# Minibinder design against Pontibacter phosphoribosylpyrophosphate synthetase

The target was a Pontibacter protein annotated as phosphoribosylpyrophosphate synthetase, possibly a single domain of it. Its binding site spanned several strands, with neighbouring loops and helices.

Target sequence: MPSYSTLQEAIAALREQGFTHTFIIQNKQIFCPDREQTINPEQLTLLERHPIADPQLGQRELYGFRTHDGALALMTNTYAEYEPEVFENIFSRCVHHTTRRA

Starting binder, 93 residues: NKSIEEFLKSPAFRKFVRKKIEKLLSEKDFRRRLRKMSKLGRLAYLKQEVLDNIPTKGFSREERRLVAKFIKKFFKKNRKEILKAIEKALKKQ

Predicted starting complex, target first:
């Protein structure tokens, strides 16, 4: 399993693997700004979860999702830090393999 | 929380946020990604990128929540100016 030393390194690596879309949390929902779409978490599969101890930023985490139509998207854990209830609601509704950090 | 909150209210913090925005908008790859988005999508994405790139090493959860609160306030209060800065940046190659 690859490990990354910075958030930017992790983002660049997943972008090269085809995770070209971006998810953010807006208005308590997942939003994809490059598609102008609100995303239903039940239609997402969590493929990758990367904890990163960034020497400048601190602890970060990067998620790689696949949509039901096959698109690949990234999301950072910033919302987990300041709206943990919203994040946990969304995260628990995704289809995912075993999470290693619970 | 009281001393971090005083810093977050200060002109120094607002200047720091402005510098982060300017740096992101100066990057060619970042502008390329913004071009694929709507006006509102660009604003939301820029805000998230600023949040992701604030150094919070050693901050408590509560302190991180305060940072996010003040970044959201900054973007809300300066919405029009930030949108203009995005548009200006996207005219560059």
């Amino acid at each position: 399993m690859p490990s990354y030393s910075t958030l930017q390194e992790a983002i660049a690596a997943l972008r090269e693997q085809g995770f070209t879309h971006t998810f953010i949390i807006q208005n308590k929902q997942i939003f994809c700004p490059d598609r102008e779409q609100t995303i239903n978490p039940e239609q997402l599969t969590l493929l990758e979860r990367h904890p990163i101890a960034d020497p400048q930023l601190g602890q970060r985490e990067l998620y790689g999702f696949r949509t039901h139509d096959g698109a690949l998207a990234l999301m950072t854990n910033t919302y987990a830090e300041y709206e943990p209830e919203v994040f946990e609601n969304i995260f628990s509704r995704c289809v995912h393999h075993t999470t290693r950090r619970a | 929380n009281k001393s971090i909150e005083e810093f977050l209210k200060s002109p120094a913090f607002r200047k720091f946020v402005r510098k982060k925005i300017e740096k992101l908008l100066s990057e060619k790859d970042f502008r390329r990604r913004l071009r694929k988005m709507s006006k509102l999508g660009r604003l939301a994405y820029l805000k998230q990128e600023v949040l992701d790139n604030i150094p919070t090493k050693g901050f408590s959860r509560e302190e991180r929540r305060l940072v996010a609160k003040f970044i959201k306030k900054f973007f809300k209060k300066n919405r029009k100016e930030i949108l203009k800065a995005i548009e200006k940046a996207l005219k560059k190659q």

All structures and effects here were predicted, and no binding measurements were involved.

Initially, the binder's fourth helix lay against target T22, I24, T76 and T78. The following loop ran beside target L57 and R60, and the fifth helix reached target E81 and Y82. Each candidate was made by changing the running best, at first the starting binder.

## The fourth helix and its neighbours

The sequence containing L51V and R64N was predicted to bind about as tightly as the starting binder, which remained the running best. Binder L51 had packed against target T78 and Y82, whereas the shorter valine reached only T78. Binder N64 replaced a salt bridge to target E81 with a hydrogen bond. Neither original contact appeared essential.

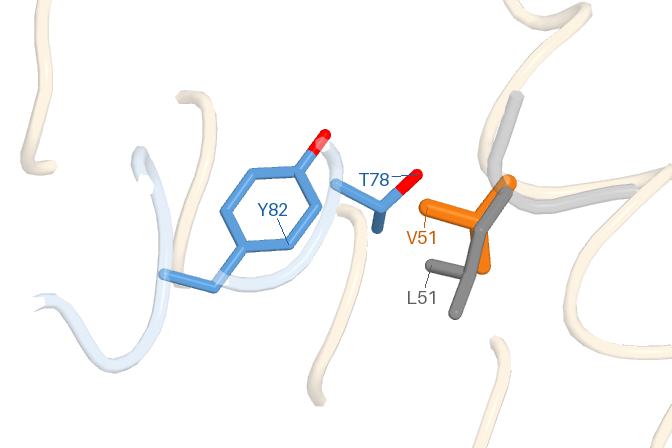
L51V beside target T78 and Y82, with the old side chain in gray, the new one in orange and target residues in blue. Throughout, dashed lines are the polar contacts of just the one model drawn; the text counts only contacts that most of the models share.

Upon S38K, D52E and R65D, the modelled complex formed far less readily, and the changes were dropped. Binder K38 lost the serine's hydrogen bond to target E36, and D65 hardly reached target Y82, against which the arginine had packed. Binder E52 kept hydrogen bonds to target T76 and T78 and gained a salt bridge to target R60, but lost its backbone hydrogen bond to that residue. Any of these losses could have contributed.

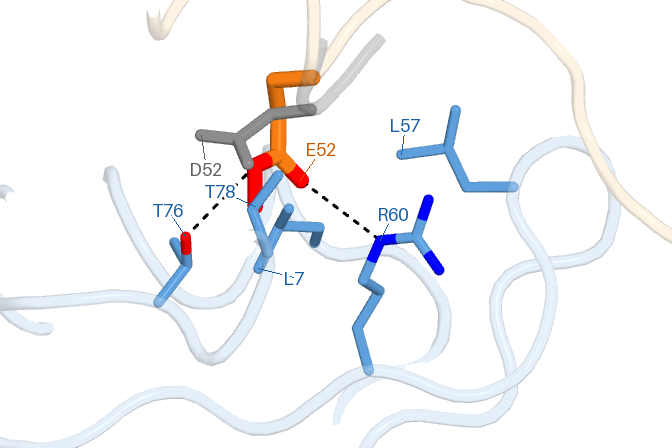
D52E among target L7, R60, T76 and T78.

Versus the running best, N53Q with P55R was predicted to bind worse and was set aside. Binder Q53 only grazed target Q8 and L57, while R55 packed against target Q56 more than the proline had. These contacts did not explain the decline, although removing proline may have loosened the binder's loop.

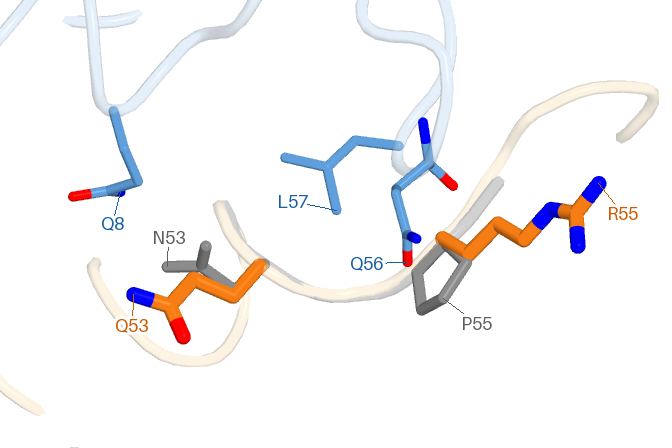
P55R and N53Q near target Q8, Q56 and L57.

The computed affinity of the Q48L and K72W variant seemed lower than that of the running best, so it was not kept. Binder L48 still packed against target I24 but could not make the glutamine's hydrogen bond to target T76. Binder W72 traded a salt bridge with target E83 for packing against target Y79 and Y82. The added nonpolar contact apparently did not repay the polar losses.

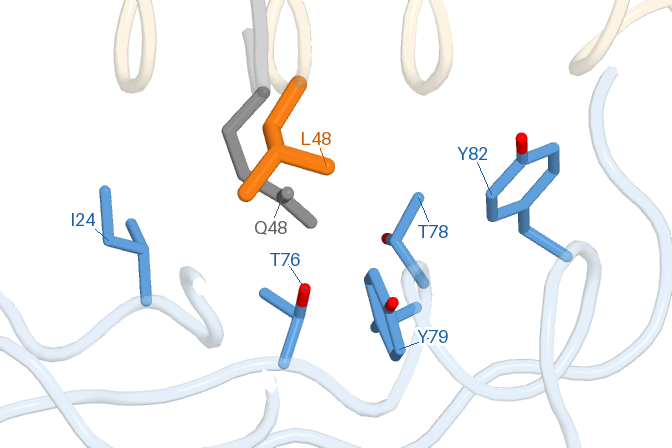
Q48L with target I24, T76 and T78.

In predicted binding, the L51M and R65M variant was essentially unchanged, and the running best stood. Binder M51 kept the contact with target Y82 but lost target T78. Binder M65 packed against Y82 as the arginine had, suggesting that this contact needed no positive charge.

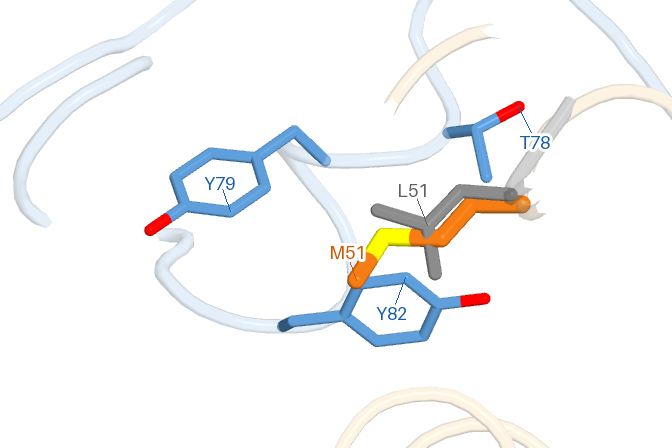
L51M near target T78, Y79 and Y82.

Introduced into the running best, L51D produced a predicted gain in binding and was carried forward. The aspartate packed against target T78 without the leucine's packing on target Y82, and binder N53 gained a hydrogen bond to target Q8. A small polar residue may have let the helix settle differently, but the local contacts gave no clear reason.

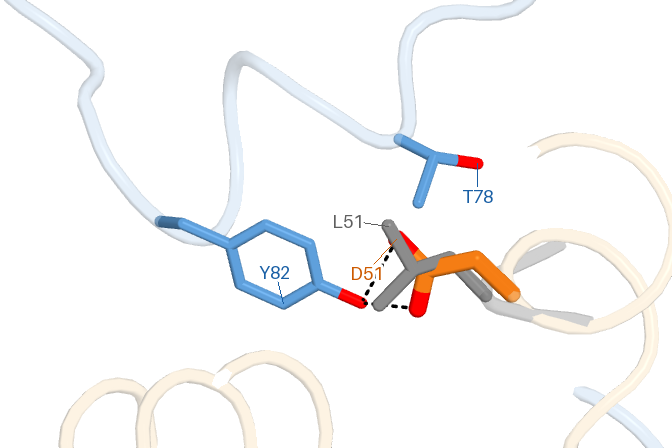
L51D beside target T78 and Y82.

## The binder's loops and the strand surface

The sequence containing K57A was predicted to bind more loosely and was not retained. Binder K57 had packed against target G58 and formed a backbone hydrogen bond with target L57; the alanine made both kinds of contact with target Q56 instead. Binder D52 and I54 lost their backbone hydrogen bonds to target R60, and binder N53 lost its bond to target Q8. The loop seemed to have shifted at the expense of these anchors.

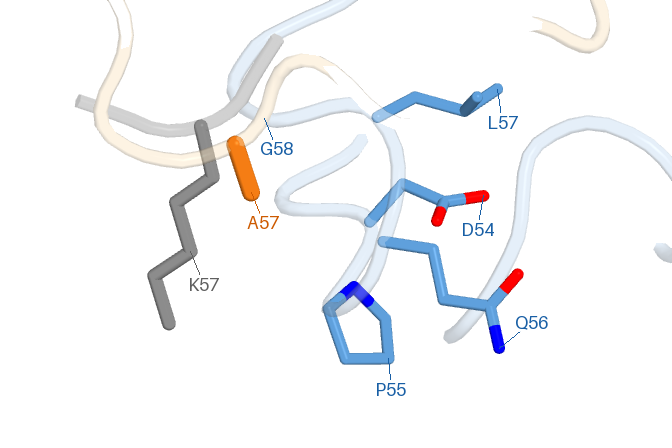
K57A along the target loop at Q56, L57 and G58.

Upon A44L and I54F, the modelled complex formed more readily, and this candidate became the running best. Binder A44 had scarcely reached the target, whereas leucine packed against target I24, Q26 and F31. Binder F54 kept the backbone hydrogen bond to target R60, while binder R65 lost its packing on target Y82. Covering a largely nonpolar patch was a plausible source of the gain, though neither change was tested alone.

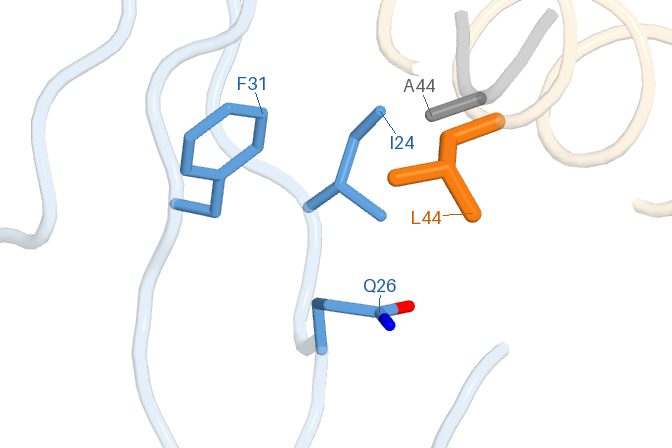
A44L facing target I24, Q26 and F31.

Against the running best, the combination of M37W, R64Y and R65V was predicted to bind much worse and was discarded. Binder W37 packed against target P33 and D34 as the methionine had, but neighbouring S38 lost a backbone hydrogen bond to target E36. Binder Y64 still touched target E81 without the salt bridge, and V65 packed against target Y82. The bulky tryptophan may have disturbed its loop, though its effect was not isolated.

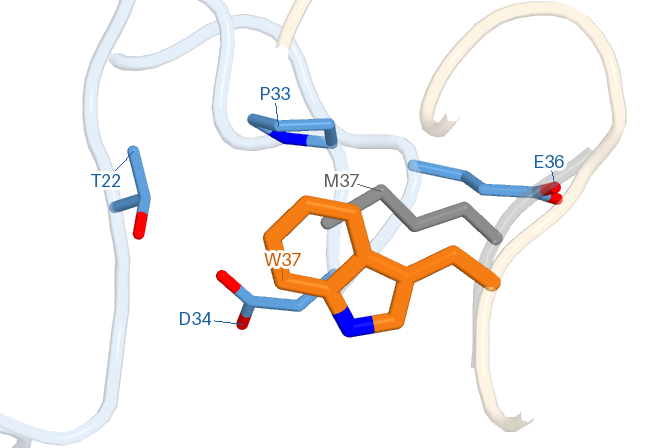
M37W near target P33, D34 and E36.

The R33V and L44M variant appeared to have a far lower computed affinity and was also left behind. Binder V33 removed a positive charge near target R15 but made little contact. Binder M44 touched target I24, Q26 and F31, just as the leucine had. Binder S38 again lost its backbone bond to target E36, but the contacts did not readily account for so large a drop.

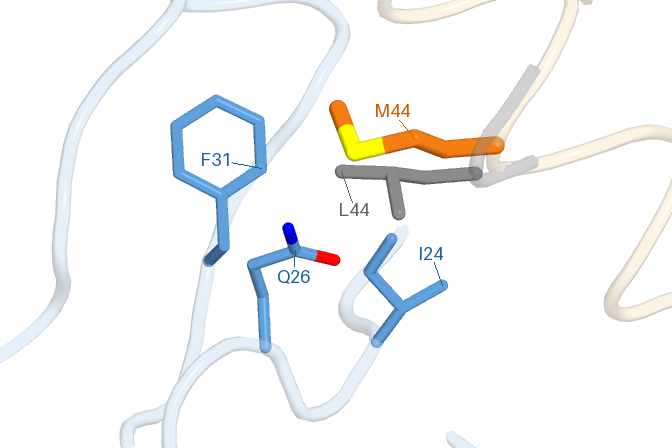
L44M against target I24, Q26 and F31.

## Around the target's threonines

Binding-wise, the D51N variant was predicted to be about level with the running best, so aspartate stayed. By now binder D51 also formed a hydrogen bond to target Y82. Asparagine lost this bond while still packing against target T78, suggesting that neither the bond nor the negative charge was essential.

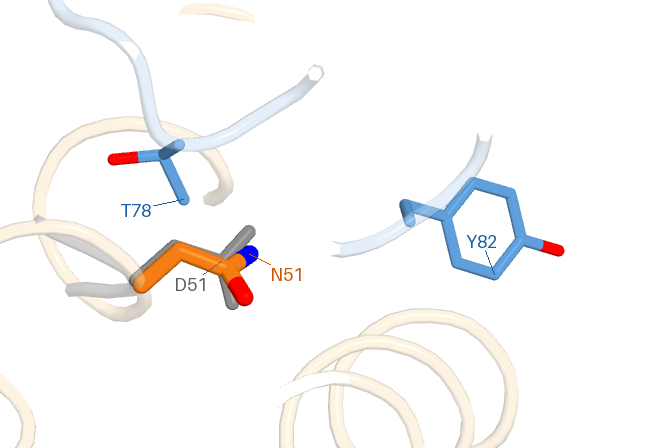
D51N beside target T78 and Y82.

Introduced together, D51M and K57I produced no net change in predicted binding and were not adopted. Binder M51 likewise kept target T78 and lost the bond to target Y82. Binder I57 preserved the lysine's packing on target P55 and G58 and its backbone bond with target L57. Both positions seemed to tolerate nonpolar residues, unless opposing effects cancelled.

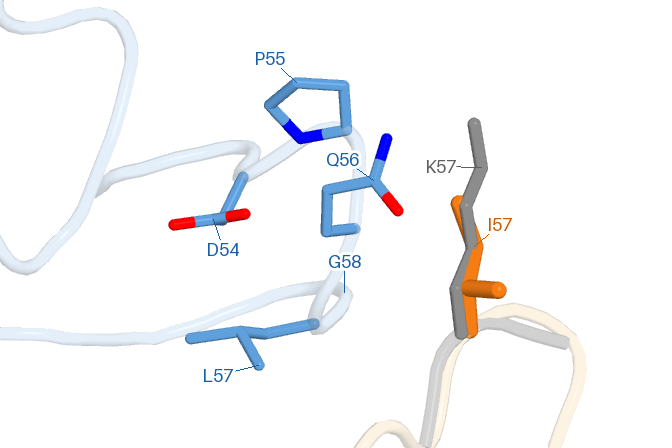
K57I alongside target P55, L57 and G58.

The sequence containing Y45F, D52W and K72V was predicted to bind far more loosely and went no further. Binder F45 kept target T22 and added target P33, while V72 lost a marginal contact with target Y82. Binder W52 packed against target I11, T22, M75 and T76 but gave up the hydrogen bond to target T78. Binder S38 also lost its backbone bond to target E36. A large ring may have suited the aspartate's polar site poorly, though the other changes could have shared the cost.

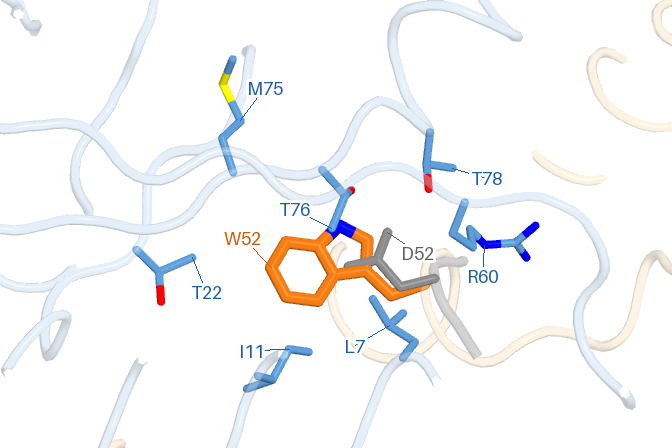
W52 from the D52W change among target I11, T22, M75, T76 and T78.

Upon Q48M, the modelled complex formed less readily, so glutamine was retained. The methionine packed against target T22 as well as I24 but lost the hydrogen bond to target T76. Since the leucine tried earlier had lost the same bond, this single change supported a need for a polar tip at binder position 48.

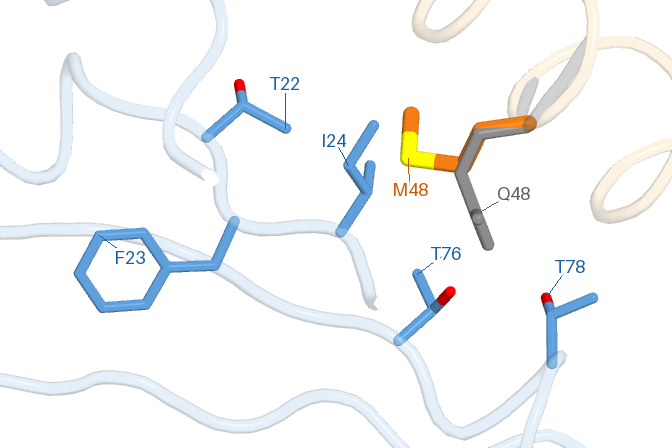
Q48M near target T22, I24 and T76.

## The edges of the interface

Versus the running best, S3A, F16K and K72H together were predicted to bind about equally well and were not carried forward. Binder positions 3 and 16 had no lasting target contact before or after. Binder H72 packed against target Y82, and binder A68 and K69 added packing on target E81 and Y82, respectively, with no evident net benefit.

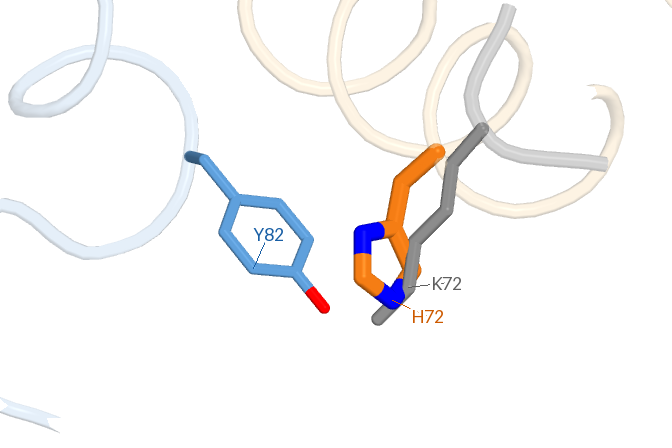
K72H beside target Y82.

Seemingly, the R33Y and K57R variant matched the running best in computed affinity, and it did not replace it. Binder Y33 removed the like-charge pairing with target R15, packed against target R15, T20 and T22, and formed hydrogen bonds to target T20, T22 and D34. Binder R57 kept the backbone bond with target L57, exchanging its packing for a hydrogen bond to the backbone of target P55. The richer contacts did not translate into a gain.

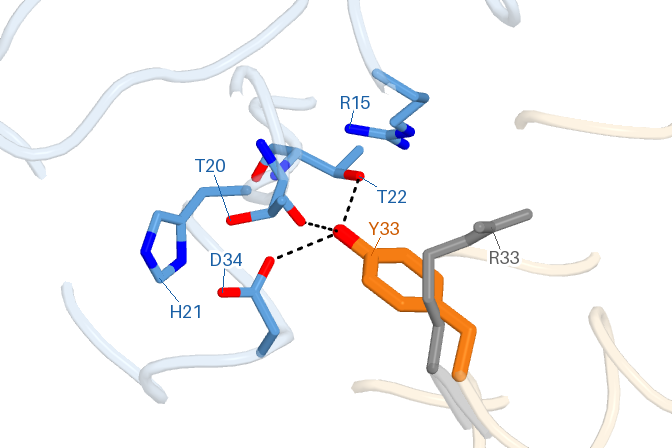
R33Y among target R15, T20, T22 and D34.

In predicted binding, the F30E, K57A and A68S variant was improved, and it became the running best. Binder position 30 had no lasting target contact with either side chain, and S68 gave up the alanine's contacts with target Y82. Binder A57 packed against target Q56 and formed backbone bonds with both Q56 and target L57, while binder R64 lost its salt bridge to target E81. Unlike in the earlier K57A candidate, the backbone bonds to target R60 survived. That might explain the different outcome, but no single change could be credited.

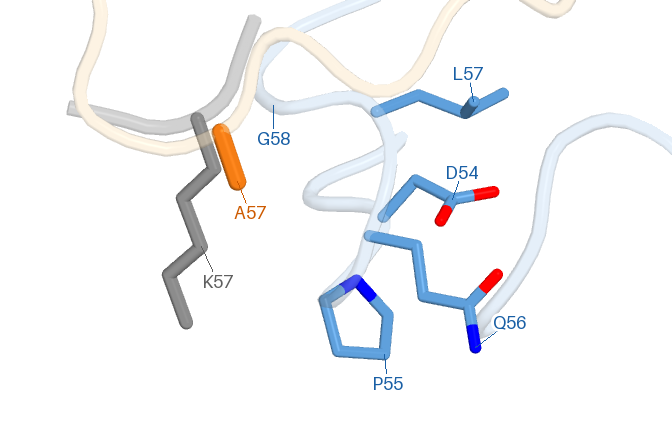
K57A with target Q56, L57 and G58.

## The interface as a whole

The overall best design carried F30E, A44L, L51D, I54F, K57A and A68S. It was predicted to bind far better than the starting binder, with a confidently modelled interface.

Final sequence: NKSIEEFLKSPAFRKFVRKKIEKLLSEKDERRRLRKMSKLGRLLYLKQEVDDNFPTAGFSREERRLVSKFIKKFFKKNRKEILKAIEKALKKQ

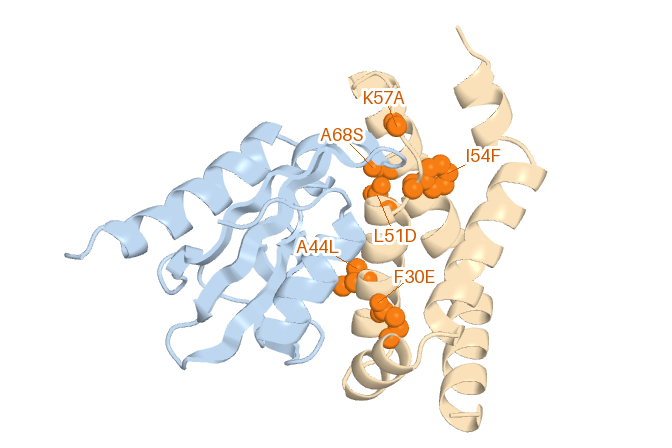
The final complex, with the target in pale blue, the binder in pale orange and side chains differing from the start as orange spheres.

The predictions favored a fourth helix that combined nonpolar packing with polar anchors: leucine at binder position 44 against target Q26 and F31, glutamine at 48 bonding to target T76, and aspartate at 52 bonding to target T76 and T78. Aspartate or asparagine suited position 51, although methionine was tolerated alongside K57I.

They also favored preserving backbone hydrogen bonds, from binder 52 and 54 to target R60, from binder 57 to target L57, and from binder S38 to target E36. The side chain at 57 could vary, with alanine depending on context. Extra packing around target Y82 brought no clear predicted reward. The changes to avoid were nonpolar replacements at 48 and, on the weaker evidence of combined changes, larger residues at 37, 38 and 52.